Designing a minibinder for an integron gene cassette protein

A tyrosine on one of the target's helices offers a binder a broad aromatic face, close to strands bearing a run of acidic residues. The target is a bacterial integron gene cassette protein, possibly a single domain of it, and the binder is a helical minibinder of 80 residues.

Target sequence: MARIVGNIGVKNIRFTKDKIYFELKDGREIGAPLDWFPRLKNASPEERENYYLTANGTGVHWESLDEDISIKYLLREQFCLLDATTERLKA

Starting binder: SPLTLRDLIDIALNAKSVEEARREAKKLVKGVPEKYQRDVITHTTFLFKAMQRGDIKGAMHAIDELETILELIEEEEAAQ

This is the structural model for those sequences.
Amino acid sequence: MARIVGNIGVKNIRFTKDKIYFELKDGREIGAPLDWFPRLKNASPEERENYYLTANGTGVHWESLDEDISIKYLLREQFCLLDATTERLKA
Amino acid sequence: SPLTLRDLIDIALNAKSVEEARREAKKLVKGVPEKYQRDVITHTTFLFKAMQRGDIKGAMHAIDELETILELIEEEEAAQ
């Protein structure tokens, strides 16, 4: 088995003006720009709160907005950003 | 599990409508634990819609969720 099934379930979702944040059951918090999800960015507060979790909480689906967010995919993108940040901190 | 990521991607690539994609996904999930059936159907139909509108990022999110669900199913079957 070449893949580790992560236990990274969403506990809470919150929005700021420019970002969406996912609190995970393992204690981490992951943020992403709302610009990456235009339908979610332009949605009302009620539409943003009308979601359900999939795959034991690793996926979030907004049926009315036709948006999907995968925590696993976001972690990969966060890792790429951290690599760039880590390089700047080496100095 | 006989259900594969390729089976689900093929539905999204070959369906002619979201209704067809949903119907085909419903056929494939009959052997899947009930708690995952909606999730598979949800992400497969979303994948179809994302592909139709050229939403590559959305498609990648859906594919990752489908892969995760298939891994969960596989783990449950191995534990039996």
């Amino acid at each position: 088995m070449a893949r580790i099934v992560g236990n990274i379930g969403v506990k809470n979702i919150r929005f700021t003006k420019d970002k969406i944040y996912f609190e995970l059951k393992d204690g981490r918090e992951i943020g992403a720009p709302l610009d990456w999800f235009p339908r979610l960015k332009n949605a009302s507060p009620e539409e943003r709160e009308n979601y359900y979790l999939t795959a034991n909480g690793t996926g979030v689906h907004w049926e009315s907005l036709d948006e999907d967010i995968s925590i696993k995919y976001l972690l990969r993108e966060q890792f790429c950003l951290l690599d760039a940040t880590t390089e700047r901190l080496k100095a | 599990s006989p259900l594969t990521l390729r089976d689900l991607i093929d539905i999204a690539l070959n369906a002619k409508s979201v209704e067809e994609a949903r119907r085909e996904a419903k056929k494939l999930v009959k052997g899947v634990p009930e708690k995952y059936q909606r999730d598979v159907i949800t992400h497969t139909t979303f994948l179809f819609k994302a592909m139709q509108r050229g939403d590559i990022k959305g498609a990648m999110h859906a594919i990752d969720e489908l892969e995760t669900i298939l891994e969960l199913i596989e783990e449950e079957e191995a534990a039996q």

Every structure here is computed, and every verdict on binding comes from a prediction about the interface, with nothing measured.

The tyrosine is target Y73, which lies against binder helix 4, while binder helix 3 meets the strands around target Y52, T54 and D66. Each candidate is built from, and compared with, the best design so far, called the reference. Residues belong to the binder unless marked as the target's.

1. What does D64->T + E67->K do in helix 4? Result: Predicted affinity decreases sharply. In the reference, D64 rests on target Y73 and forms a salt bridge with target R76, while E67 grazes target K72. The candidate has no reliable pose. Removing acids and adding a lysine beside these basic residues may be unfavorable.

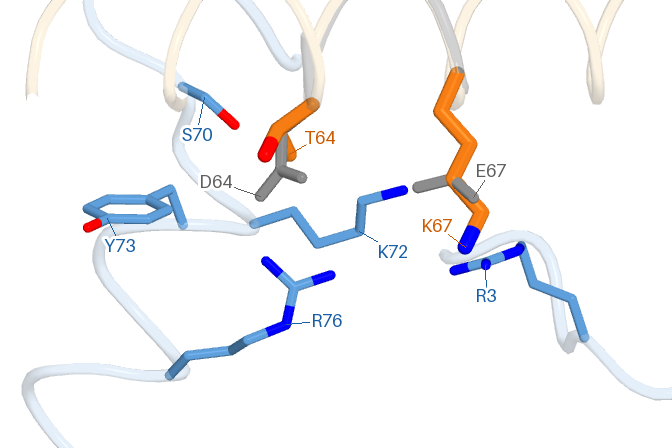
D64->T + E67->K on the reference pose near target K72, Y73 and R76, with old side chains gray, new ones orange and target residues blue. In every panel, a dashed line is a polar contact in that particular model; some don't hold up in repeat predictions, and the text doesn't count them.

2. How does K27->A + K57->L fare? Result: Predicted affinity increases, and this candidate becomes the reference. In helix 4, K57 only brushes target W36 and E77, whereas L57 settles against target W36 and Y73, plausibly because leucine suits aromatic surfaces. E75 also gains a salt bridge with target R3. Position 27, in helix 2, makes no lasting target contact, though an indirect contribution is possible.

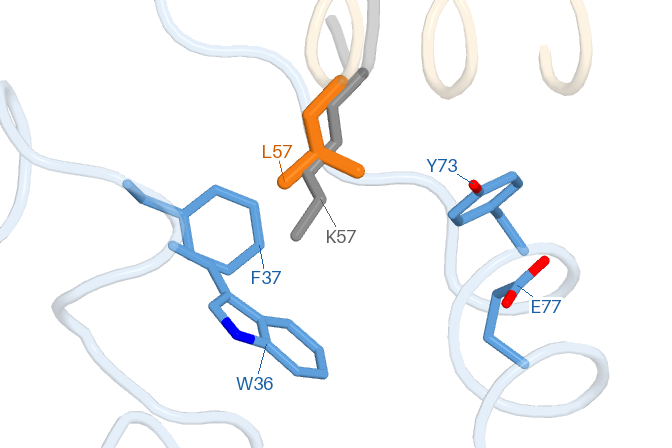
K57->L beside target W36, F37, Y73 and E77.

3. What follows from F46->K + M60->W + T68->M? Result: The predicted effect is strongly negative. F46, in helix 3, lies across target H61, D66, E67 and D68. In helix 4, M60 touches target Y73 and T68 hydrogen-bonds to target K72. With no dependable pose for the candidate, lost packing, added bulk and a missing hydroxyl all remain possible causes.

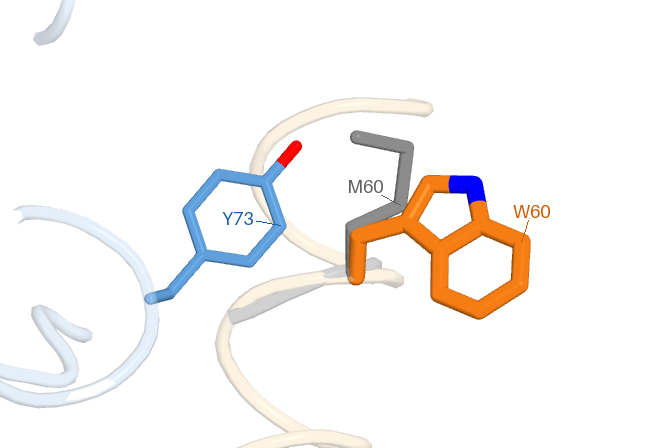
M60->W near target Y73, overlaid on the reference pose.

4. How does the binder respond to R53->F + L72->E? Result: There is a large decrease in predicted affinity. R53, in helix 3, bonds to both the carboxylate and backbone of target D66, despite sitting near the positive target R39. L72, in helix 4, rests on target A55 and N56. The model finds no convincing pose, perhaps because phenylalanine cannot pair with an acid and glutamate is a poor substitute for greasy packing.

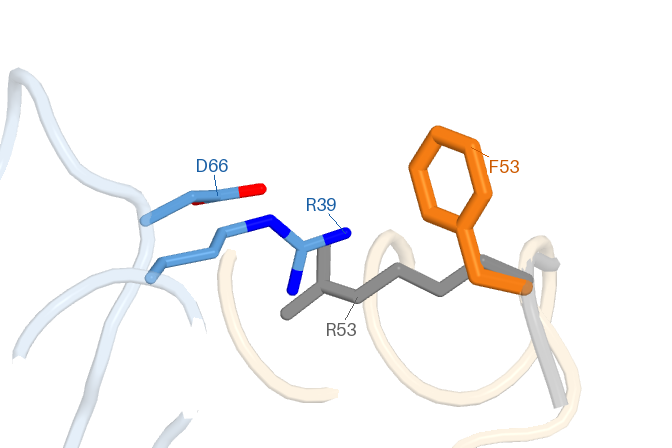
R53->F near target R39 and D66, overlaid on the reference pose.

5. What happens with D39->T + L57->G? Result: Predicted affinity decreases steeply. D39, in helix 3, touches target T54 and hydrogen-bonds to the backbone of target A55, while L57 covers target W36 and Y73. The candidate cannot be placed with confidence. Threonine may miss the backbone bond, and glycine offers no side chain and tends to loosen helices.

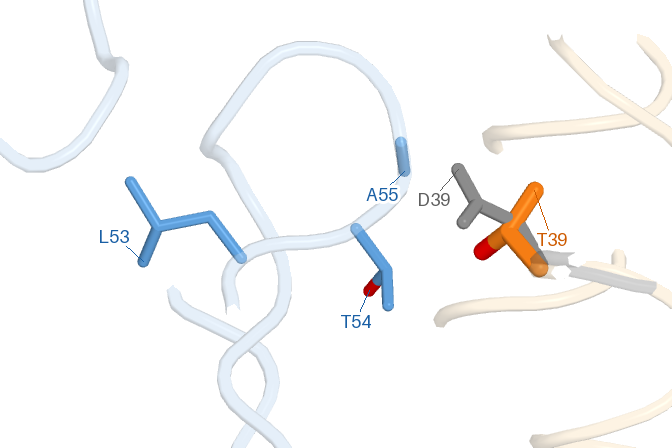
D39->T near target L53, T54 and A55, overlaid on the reference pose.

6. What is the effect of K49->R + H61->N + D64->S? Result: Predicted affinity is about unchanged, so the reference stays. In helix 3, R49 preserves the salt bridge to target D66. In helix 4, N61 keeps the bond to the backbone of target S70 and still touches target I69 and Y73, but lets go of target F37 and L74. S64 retains a hydrogen bond to target S70 while losing target Y73 and R76. L57 now reaches target F37, which may partly compensate.

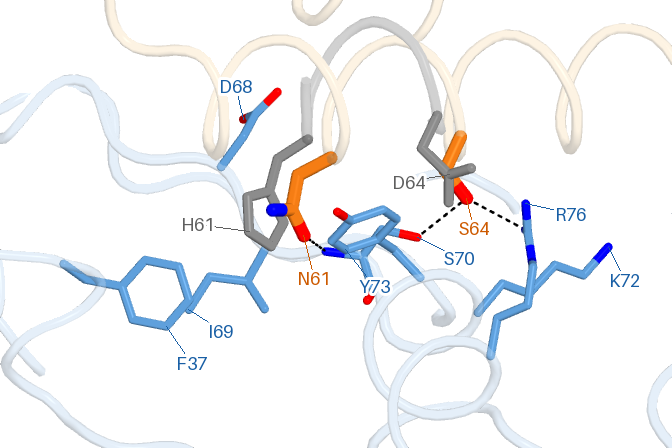
H61->N + D64->S among target F37, I69, S70, Y73 and R76.

7. What does R38->F + F46->H do in helix 3? Result: The predicted effect is negative and large. R38 leans on target Y52 and hydrogen-bonds to the backbone of target L53, which a phenylalanine side chain cannot do. Histidine puts a more polar ring where F46 meets target H61 and the acidic strand. Either could matter, and no reliable pose emerges.

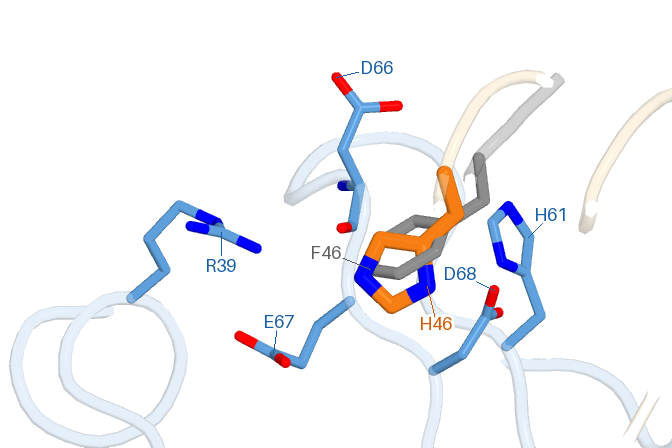
F46->H beside target H61, D66, E67 and D68.

8. How does R38->N + D64->E compare? Result: Predicted affinity decreases greatly, and the pose is uncertain. Asparagine may be too short to reproduce the contacts of R38 with target Y52 and L53. Glutamate keeps the charge of D64, but its extra length may fit poorly among target S70, Y73 and R76.

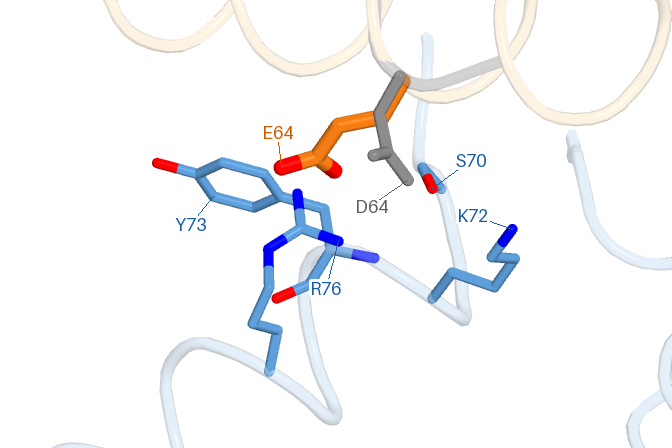
D64->E near target S70, Y73 and R76, overlaid on the reference pose.

9. What comes of D39->H + H43->K + T68->W? Result: A strongly negative effect is predicted. Each replaced residue makes hydrogen bonds: D39 to the backbone of target A55, H43 in helix 3 to target T54 and D68, and T68 to target K72. Longer or bulkier side chains may disrupt this network, but there is no trustworthy pose to show how.

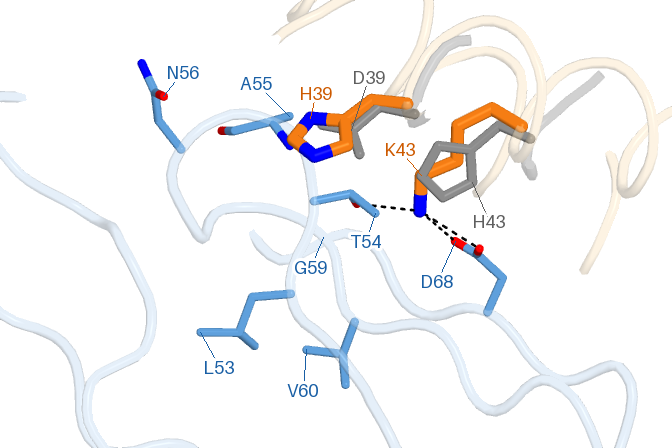
H43->K + D39->H near target T54, A55 and D68.

10. What happens with R38->W + A62->Y + E65->Y? Result: The decrease in predicted affinity is large. R38 normally meets target Y52 and L53. In helix 4, A62 just reaches target D68, and E65 hydrogen-bonds to target T58, G59 and S70. The candidate has no credible pose, possibly because the new rings crowd a close, polar fit.

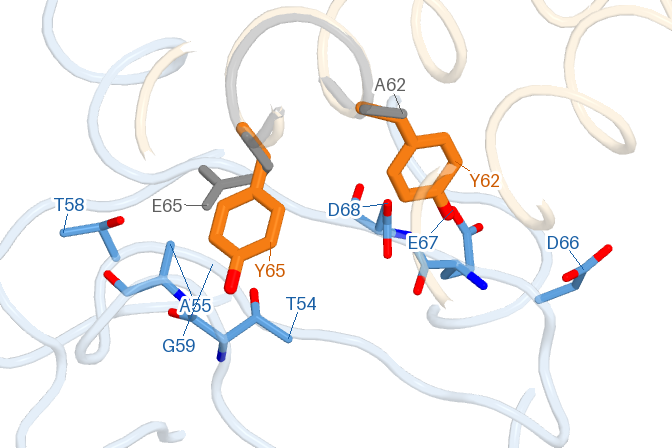
E65->Y + A62->Y near target T58, G59 and D68, overlaid on the reference pose.

11. How does F46->V + E65->N fare? Result: The predicted effect is positive, and both replacements enter the reference. V46 touches target D66 and D68 but no longer target H61 or E67. N65 trades the bonds of E65 for one to the backbone of target I69, staying against target S70. H43 gains packing with target D68 and T68 with target A55, while R38 and D39 lose their backbone bonds and T42 its packing with target Y52. The contacts give no clear explanation, though removing a negative charge near target D68 may help.

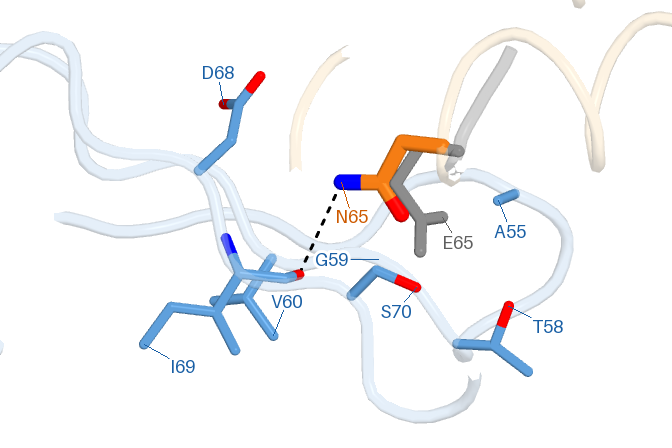
E65->N among target T58, G59, D68, I69 and S70.

12. What does H43->F + L57->M change? Result: Predicted affinity decreases by a wide margin. F43 touches target T54, H61 and D68 but cannot make the hydrogen bonds of H43, while M57 meets target W36 as leucine does. D39 swaps packing for a bond with target T54, T42 loses its bond to target Y52, and V46 leaves target D66. The lost polar links are a plausible cause.

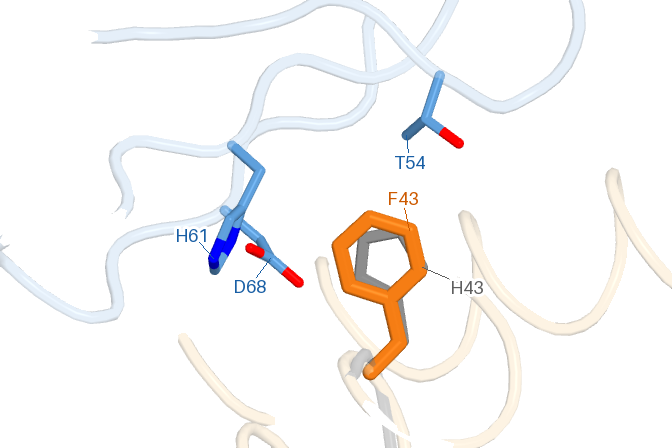
H43->F beside target T54, H61 and D68, with the old binder overlaid on the new pose.

13. What follows from R38->W + D64->M? Result: Predicted affinity decreases. W38 stays against target Y52 and adds a hydrogen bond to it, and L57 regains target Y73. M64 spreads over target S70, K72, Y73 and R76, giving up the hydrogen bonds and salt bridge of D64. Since serine is tolerated there in candidate 6, the missing bond to target S70, or the added bulk, is a likelier cause than charge.

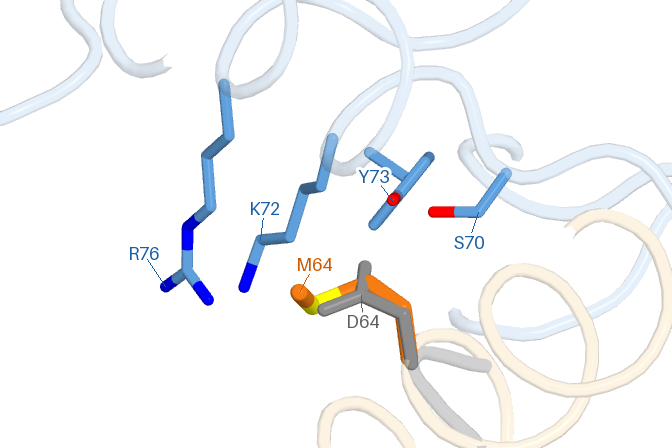
D64->M among target S70, K72, Y73 and R76.

14. What is the effect of L28->K + V46->F + I69->T? Result: An increase in affinity is predicted, and this candidate becomes the reference. F46 again spans target H61, D66, E67 and D68. The backbone bonds made by R38 and D39 return, as does the packing of T42 on target Y52, though H43 stops packing against target D68. In helix 4, T69 only skims target A55, where isoleucine rests on it. Position 28, in helix 2, stays off the interface. The ring may seat helix 3 better, but it is not tested alone.

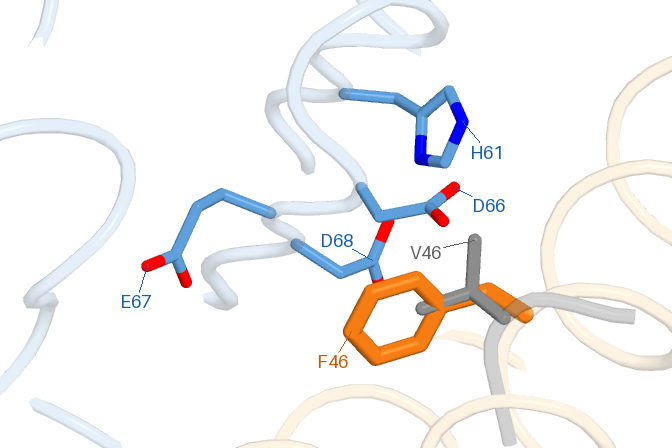
V46->F against target H61, D66, E67 and D68.

15. How does the binder respond to D39->P + R53->E + E71->A? Result: The predicted effect is heavily negative, with no reliable pose. Proline can distort helix 3 where D39 bonds to target A55. E53 would face target D66 with a like charge, and alanine removes the salt bridge from E71, in helix 4, to target K72. Any of these could contribute.

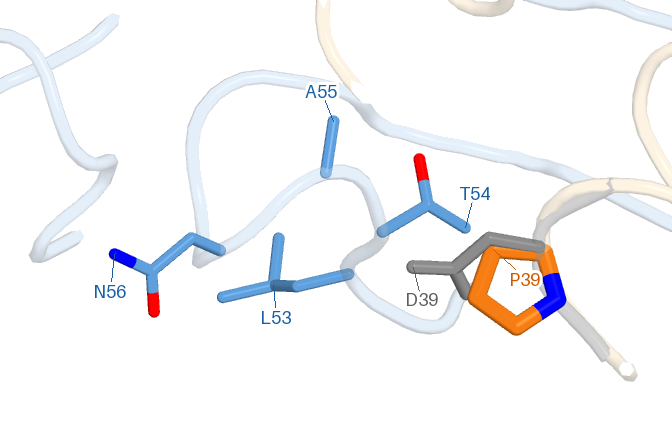
D39->P near target T54, A55 and N56, overlaid on the reference pose.

16. What does L57->I + H61->S do? Result: The predicted effect is negative. I57 keeps target W36 and adds target F37, and T68 gains packing with target K72. S61 bonds to the backbone of target D68 and S70 but abandons the packing of H61 against target F37, I69, Y73 and L74. Serine may be too small for a hollow that asparagine partly fills in candidate 6.

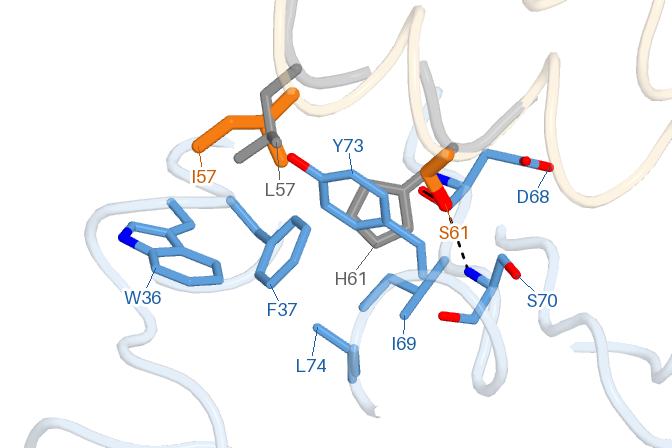
H61->S + L57->I among target W36, F37, I69, S70, Y73 and L74.

17. What comes of D39->T + N65->H? Result: Predicted affinity decreases substantially. T39 still touches target T54 but loses the bond to target A55. H65 keeps a hydrogen bond to target D68 and reaches target T54 and G59, leaving target I69 and S70. R38 loses target Y52 and L53, and T42 its bond to target Y52, suggesting that this end of helix 3 loosens.

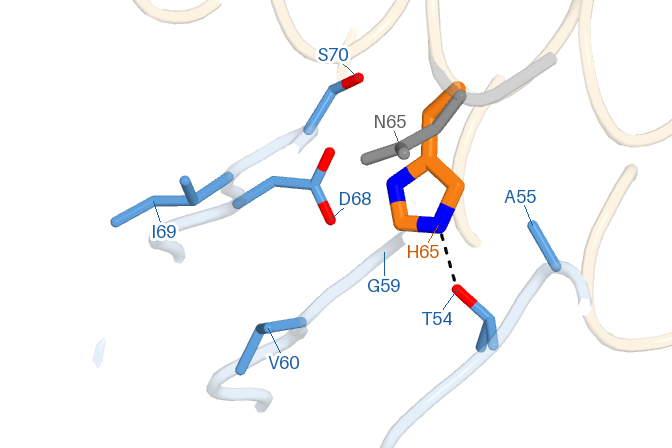
N65->H among target T54, G59, D68, I69 and S70.

18. How does R38->K + D64->S compare? Result: The predicted effect is roughly neutral, and the reference stays. K38 still leans on target Y52, without the bond to target L53. S64 keeps its hydrogen bond to target S70 and touches target Y73, but loses the bond to that residue's backbone and the salt bridge to target R76. These lost links appear dispensable here.

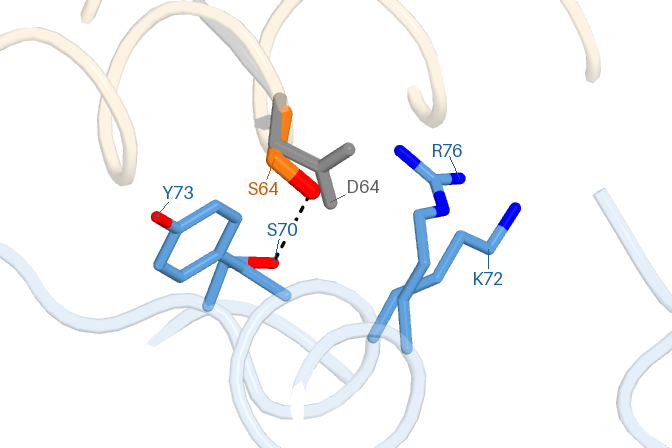
D64->S beside target S70, K72, Y73 and R76.

The best design is candidate 14, which differs from the start by K27->A + L28->K + K57->L + E65->N + I69->T. Its interface is modelled with confidence, and its predicted affinity is much higher than that of the starting binder.

Final binder: SPLTLRDLIDIALNAKSVEEARREAKAKVKGVPEKYQRDVITHTTFLFKAMQRGDILGAMHAIDNLETTLELIEEEEAAQ

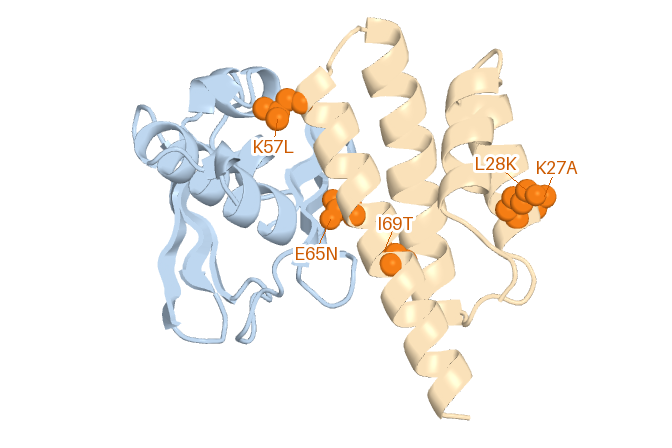
The whole final complex, with the target pale blue, the binder pale orange and side chains that differ from the start as orange spheres.

What does this target want? Because replacements come in groups, preferences at single positions are inferences. Along helix 3, the predictions favor a long basic residue at 38 against target Y52, and hydrogen bonding from D39, T42 and H43 to target A55, Y52, T54 and D68. Position 46 needs a nonpolar side chain, probably best as phenylalanine, and basic residues at 49 and 53 suit target D66.

Along helix 4, the predictions favor leucine at 57 against target W36, and histidine, or perhaps asparagine, at 61 beside target I69 and Y73. Aspartate or serine at 64 can bond to target S70, and asparagine at 65 to target D68 and I69. M60 and L72 supply packing, while E67, T68 and E71 give target K72 polar partners.

The predictions argue against replacing D39, putting bulky rings at 38, 65 or 68, and removing hydrogen bonding at 43 or 64. They also disfavor polar residues at 46, very small ones at 57 or 61, and like charges facing target D66 or K72.